The target was a bacterial HIT domain-containing protein.

Target sequence: MESPFINKEKIIENEFAFAIYDGFPVSKGHTLIIPKRIVPEIFDLKDDEYQACFDLVRKVKNYLKEKYNVDAFNVGVNCGEDAGQTVFHAHIHVIPRYKGDVAKPRGGVRNIIPGKGDY

Starting binder sequence: QTVSELIARFKDDPEFQRVQAAYFARLGRIFAEAPNKGAFDDETQRRIKAANADFRAWLREKARRQ

Predicted starting complex, target first:
Amino acid sequence: MESPFINKEKIIENEFAFAIYDGFPVSKGHTLIIPKRIVPEIFDLKDDEYQACFDLVRKVKNYLKEKYNVDAFNVGVNCGEDAGQTVFHAHIHVIPRYKGDVAKPRGGVRNIIPGKGDY
Amino acid sequence: QTVSELIARFKDDPEFQRVQAAYFARLGRIFAEAPNKGAFDDETQRRIKAANADFRAWLREKARRQ
């Protein structure tokens, strides 16, 4: 069984997970980390798969930092349609953030709900 | 039951496997035909929404039959 992620060029992989660039990036270097087993959400992962995915989050962050000279990232997962999940194969977003890419970066992931990032 | 719970429930069912493969192929075509990298345009978003709605409806109907 193939999901839309499987036949993409891999940046890094380990036993249970792999990383690819997002086909529709929101920032330079936007990366997806994906378990090799097709499960719909990260909550369906076994412990070793969860560990494998987050080992790659760290490695991808270091790779992107060196490649793009970037020090800030948002890491997130859309779990379920009401949270914006569009592909039901679990994937973790690693989104490099650059100085000035938005006027007011404060709030971070709170800005997923428009107007809720100010505090 | 959520879409994710229904997927887990039916993961070994051959009918489900065939329908899920078709769903992923449909998404793959939508992504390949999208006119721009980055943000999806309105048409692409509507196509993704329709693909997800059809898959969700199929899952719920299969669950109702059981």

All structures and changes in binding described here were predicted computationally, and none was measured.

## Variant 1: Y23R

The starting binder served as the first template. Y23R replaced its Tyr23, which hydrogen-bonded to the backbone of target Thr86 and rested against target Phe88. On the model's reading, the change was a loss for binding. No reliable pose emerged, but a flexible, charged arginine was probably a poor substitute for a ring with a fixed hydroxyl. Tyrosine stayed.

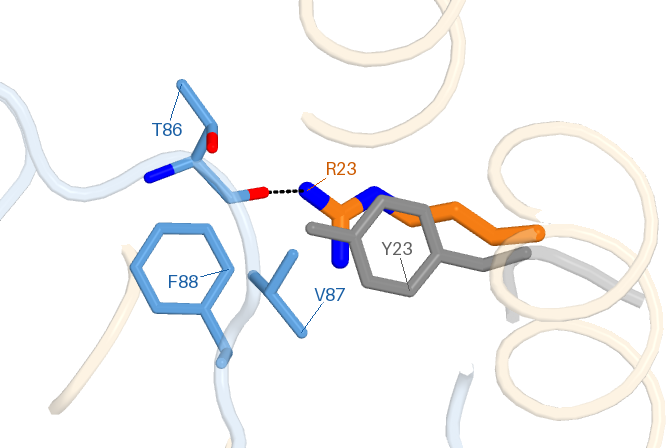
Y23R beside target Thr86, Val87 and Phe88, with the old side chain gray, the new one orange and target residues blue. In every panel, a dashed line is a polar contact in that particular model; some don't hold up in repeat predictions, and the text doesn't count them.

## Variant 2: Q20W/Y23F/A34Y

Binder Gln20, Tyr23 and Ala34 had touched target Met1, Thr86 with Phe88, and Phe24, respectively. Predicted affinity for Q20W/Y23F/A34Y declined from that of the template, which was retained. The new contacts were uncertain. The missing tyrosine hydroxyl or the added bulk at either other position could have been responsible.

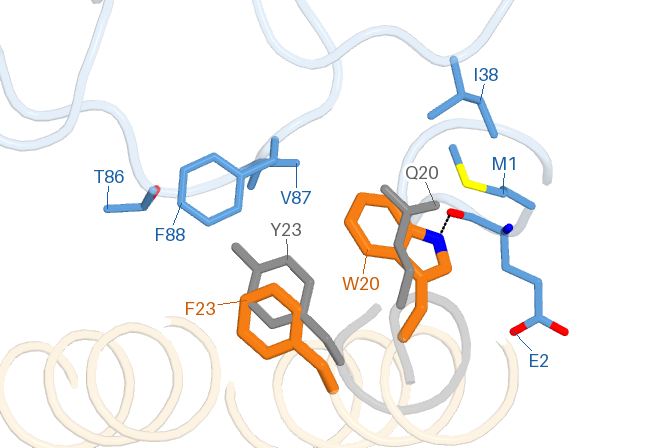
Q20W and Y23F near target Met1, Ile38, Thr86 and Phe88.

## Variant 3: S4Y

Ser4, in the binder's first helix, lay against target Pro40 and hydrogen-bonded to target Glu41. In this model, S4Y appeared to leave the binder worse at binding, and it was set aside. The tyrosine could not be placed confidently; it may have been too large for a site suited to a short polar group.

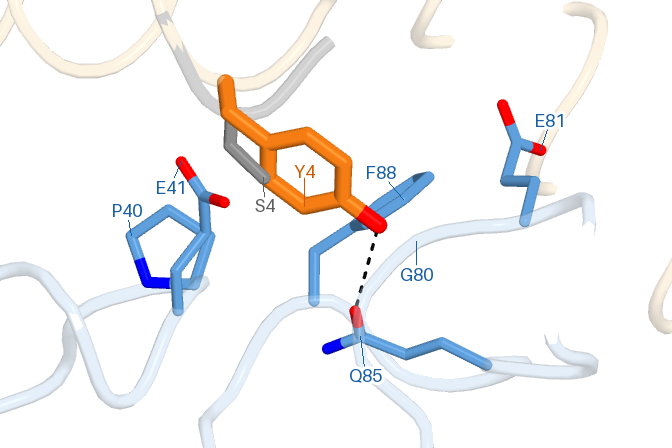
S4Y near target Pro40, Glu41, Glu81 and Phe88.

## Variant 4: Q17M/G38V/N52H

Binder Gln17 touched target Met1, Gly38 grazed target Phe24 and Pro25, and Asn52 hydrogen-bonded to the backbone of target Thr86. Under Q17M/G38V/N52H, computed affinity went down, and the template stood. Without a dependable structure, the loss could not be traced to any one change.

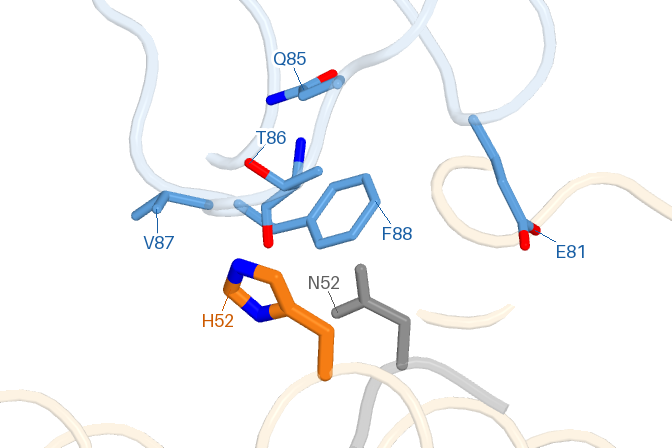
N52H near target Glu81, Thr86 and Phe88.

## Variant 5: F24V

The binder's Phe24, in the second helix, nestled among target Met1, Glu2, Ser3, Pro4, Ile38 and Phe88. As the model saw it, F24V was a large loss for binding, so phenylalanine remained. The variant's pose was unresolved, but a short, branched valine probably could not span the surface that the ring had covered.

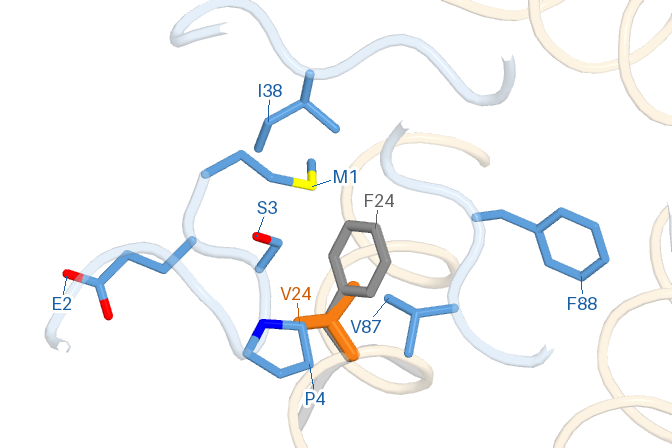
F24V laid onto the template's pose, near target Met1, Pro4, Ile38 and Phe88.

## Variant 6: F24A

F24A reduced the same binder ring, which bridged the target's N-terminal segment and Phe88, to a methyl group. The affinity prediction fell far below the unchanged template's. Although no trustworthy pose was obtained, alanine and valine together suggested that this position needed a large nonpolar surface.

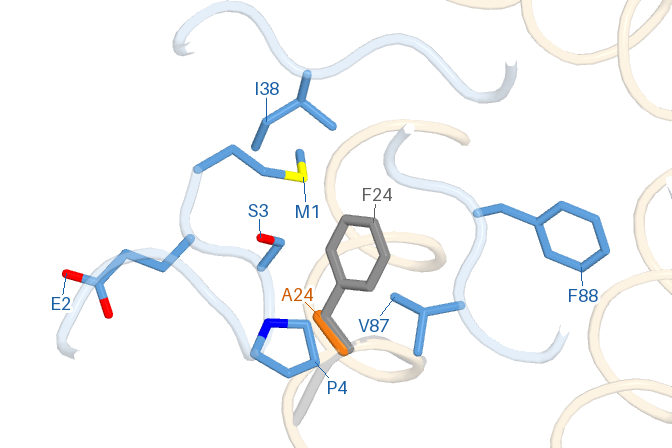
F24A laid onto the template's pose, near target Met1, Pro4, Ile38 and Phe88.

## Variant 7: F24L/K37E/I48A

Binder Phe24 was changed along with Lys37, which had no steady partner, and Ile48, which leaned on target Thr86. F24L/K37E/I48A appeared to weaken modelled binding and was dropped. Its geometry was uncertain. Leucine may have replaced the flat ring imperfectly, though the charge reversal or the shortening at position 48 could also have contributed.

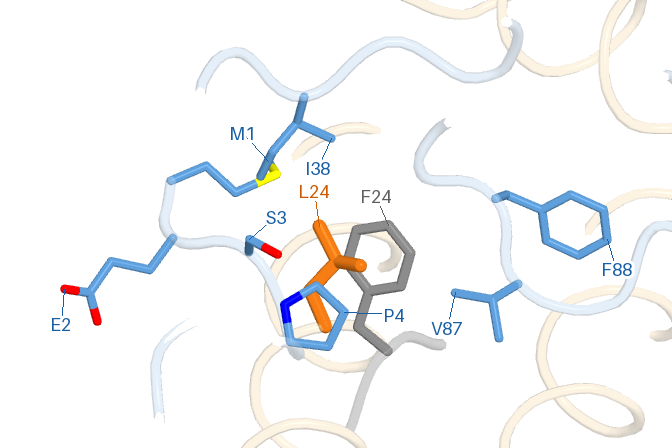
F24L among target Met1, Pro4, Ile38 and Phe88.

## Variant 8: N36I

Asn36, in a binder loop, only brushed the target's Phe24. Under N36I, predicted affinity held about steady, and the template kept asparagine. Isoleucine made the same glancing contact, so its hydrophobic surface probably remained too exposed to help.

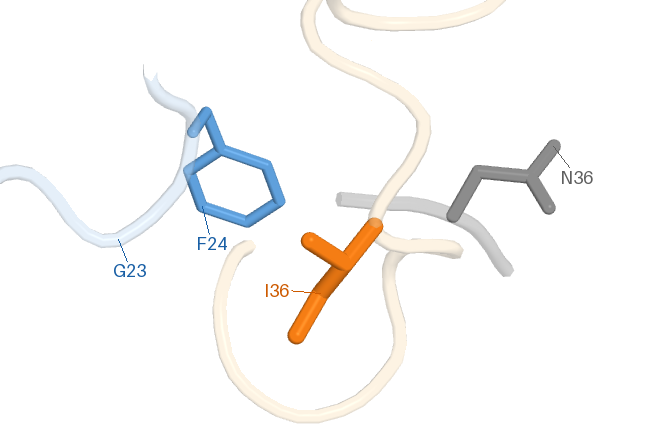
N36I beside target Gly23 and Phe24.

## Variant 9: F40P

Phe40, in the same binder loop, rested on target Phe24. By the model's account, F40P was a gain for binding, and this variant became the template. Proline preserved the contact. Elsewhere, binder Val3, Leu27 and Thr44 gained contacts with target Glu81, Pro4 and Phe24, respectively, while binder Gln17 left target Met1. Proline restricts the backbone and may have shaped the loop so that the helices settled better against the target.

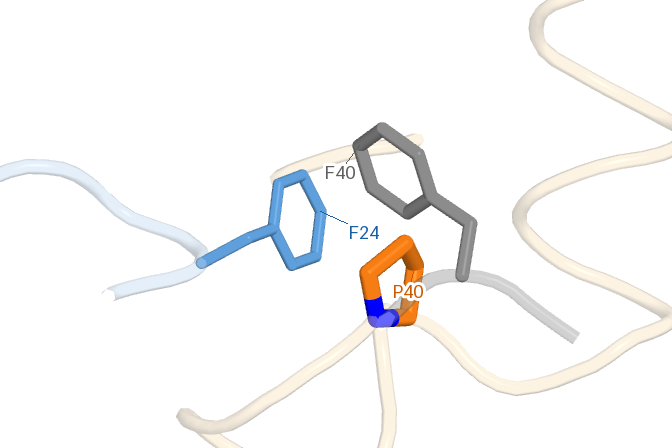
F40P beside target Phe24.

## Variant 10: I7Y/F24L/P40Y

In the new template, Ile7 touched target Pro40 and Phe88, the binder's Phe24 lay among target residues including Pro4 and Ile38, and the binder's Pro40 met target Phe24. Computed affinity for I7Y/F24L/P40Y declined steeply, and none of the changes was kept. No pose was secure. Crowding at position 7, loss of the ring at 24 and a loosened loop were all plausible causes.

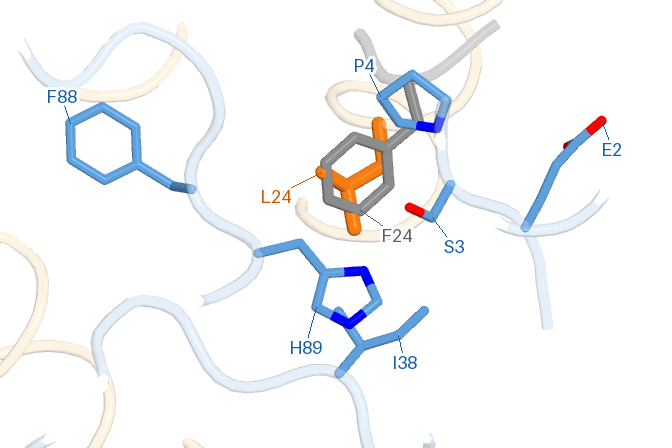
F24L near target Pro4, Ile38, Phe88 and His89.

## Variant 11: Y23F/G28W/N52H

Binder Tyr23 and Asn52 both hydrogen-bonded to the backbone of target Thr86, while Gly28 skimmed target Pro4. In this model, Y23F/G28W/N52H appeared to leave the binder much worse at binding, and the template stood. The arrangement was unclear, but the changes may have disrupted backbone recognition or forced a bulky indole into too little space.

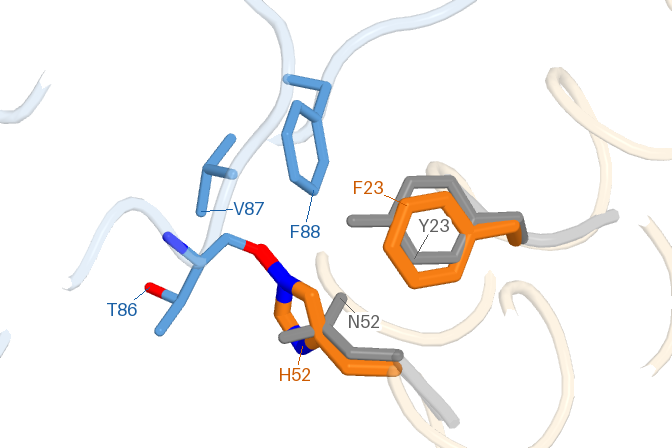
N52H and Y23F around target Thr86, Val87 and Phe88.

## Variant 12: F31L

Phe31, in the binder's second helix, contacted target Pro4, Phe24 and Val87. Under F31L, expected affinity dropped sharply, so the ring was retained. Leucine still reached target Phe24 but lost Pro4 and Val87. The broader aromatic side chain seemed necessary to join these nonpolar residues into one covered patch.

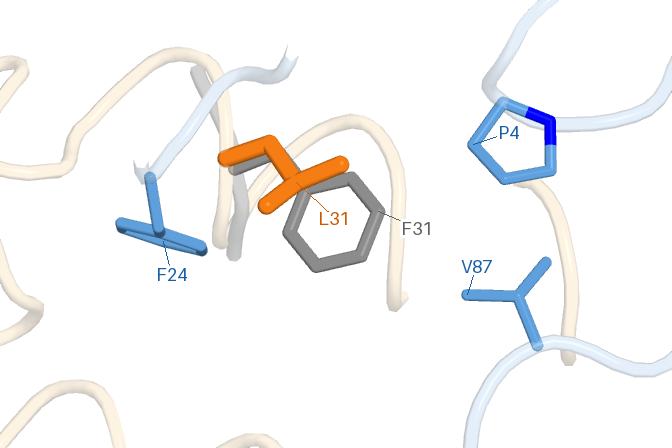
F31L among target Pro4, Phe24 and Val87.

## Variant 13: I7P/L27F/N36V

Binder Ile7 lay against target Pro40 and Phe88, Leu27 against target Pro4 and Val87, and Asn36 at the edge of target Phe24. On the model's reading, I7P/L27F/N36V was a heavy loss for binding, and it was discarded. No convincing complex emerged. Proline, which lacks a backbone amide hydrogen, may have distorted the first helix, and phenylalanine may have overfilled the leucine site.

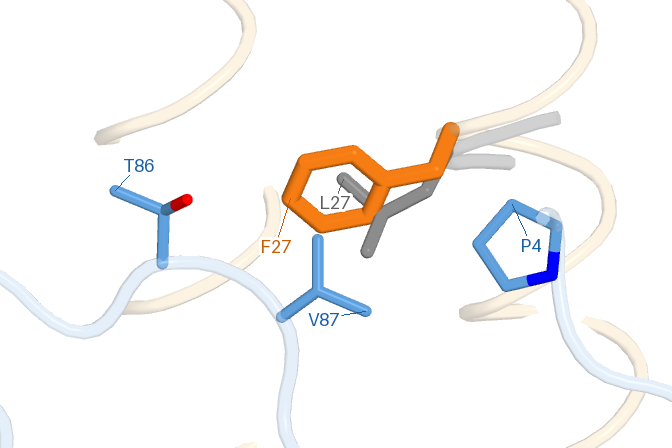
L27F near target Pro4, Thr86 and Val87.

## Variant 14: S4F/I7L/I48F

Binder Ser4 and Ile7 both touched target Pro40, and Ile48 met target Thr86. Predicted affinity for S4F/I7L/I48F fell far below that of the template, which remained in place. The new contacts could not be assigned. Phenylalanine could not reproduce serine's hydrogen bond to target Glu41, and either added ring might have caused crowding.

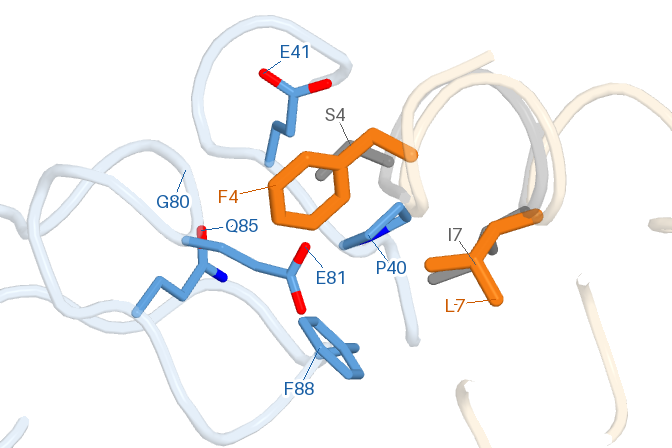
S4F and I7L near target Pro40, Glu41 and Phe88.

## Variant 15: A8R

Ala8, in the binder's first helix, made no lasting contact with the target. In this model, A8R appeared to leave the binder better at binding, and it joined F40P in the template. Arginine formed salt bridges with target Glu41 and Asp44 and also lay against the latter. Pairing a long, positive side chain with this acidic patch probably outweighed the lost contact between binder Tyr23 and target Phe88.

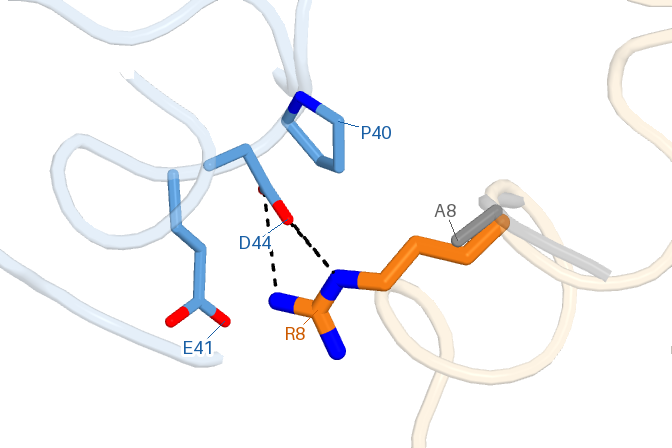
A8R beside target Pro40, Glu41 and Asp44.

## Variant 16: K37Q/N52L/R56H

Binder Lys37 lacked a steady partner, Asn52 hydrogen-bonded to the backbone of target Thr86, and Arg56 formed a salt bridge with target Glu81. Under K37Q/N52L/R56H, computed affinity went up, and all three changes entered the template.

Leu52 fitted against target Thr86 and Phe88, Gln37 brushed target Gly23, Phe24 and Pro25, and His56 scarcely reached target Glu81, which gained a hydrogen bond to the backbone of binder Val3. That bond and the new nonpolar contact may have compensated for the polar interactions given up, though no single change could be credited.

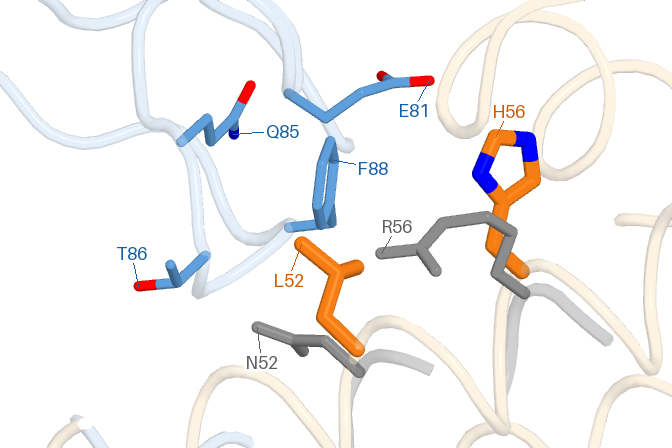
N52L and R56H near target Glu81, Thr86 and Phe88.

## Variant 17: R8I/Q37K/L52N

Binder Arg8 paired with target Glu41 and Asp44, Gln37 grazed the loop around target Phe24, and Leu52 covered target Thr86 and Phe88. As the model saw it, R8I/Q37K/L52N was a large loss for binding, and it was not adopted.

Ile8 touched target Pro40 and Asp44 without salt bridges, Lys37 disengaged, and Asn52 recovered its bond to target Thr86. Binder His56 gained a hydrogen bond to target Glu81 and contact with target Phe88, while binder Val3 lost its hold on Glu81. The missing charge pairs and leucine contacts were likely contributors, but their shares could not be separated.

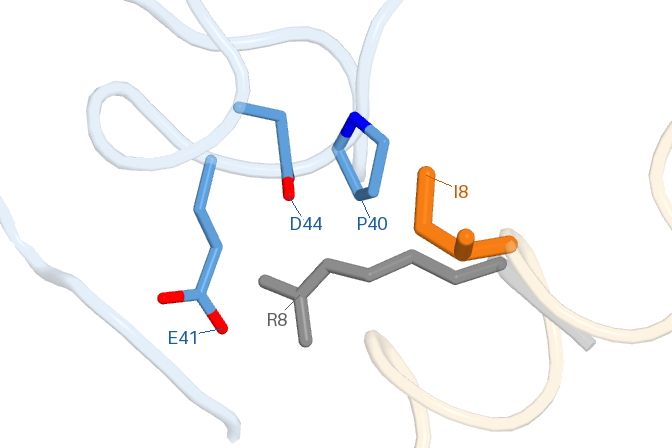
R8I beside target Pro40, Glu41 and Asp44.

## The resulting design

Variant 16 ranked best overall, differing from the starting binder by A8R/K37Q/F40P/N52L/R56H. Its interface was modelled with confidence, and its predicted binding was far better than at the start.

Final binder sequence: QTVSELIRRFKDDPEFQRVQAAYFARLGRIFAEAPNQGAPDDETQRRIKAALADFHAWLREKARRQ

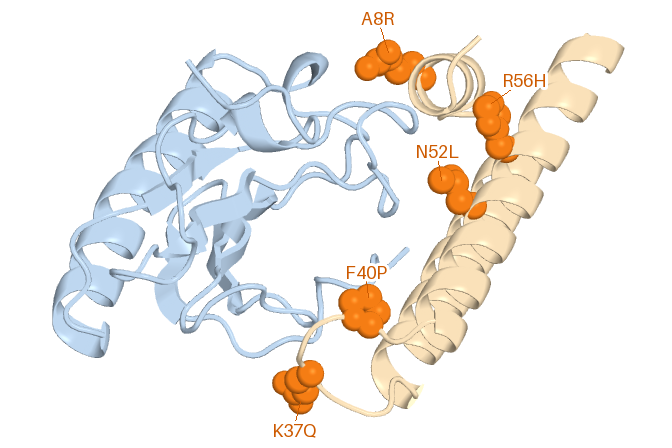
The final complex, with the target pale blue, the binder pale orange and side chains that differ from the start as orange spheres.

## What the target favored

The predictions favored a nonpolar center built on phenylalanines at binder positions 24 and 31. The first joined the target's N-terminal segment to Ile38 and Phe88, and the second spanned target Pro4, Phe24 and Val87. Aliphatic binder residues Val3, Ile7, Leu27, Ile48 and Leu52 extended this surface, although their individual contributions were not isolated. In the binder loop facing target Phe24, proline was preferred to phenylalanine at position 40.

Around this center, the predictions favored a small hydrogen-bonding residue at binder position 4 for target Glu41, tyrosine at 23 for the backbone of target Thr86, and arginine at 8 for target Glu41 and Asp44. They argued against shrinking either central phenylalanine, placing a ring at position 4 or exchanging binder Tyr23 for arginine. Less certainly, because these changes came only in combinations, they disfavored proline within the first helix and added aromatic bulk at binder positions 7, 27, 28 and 48.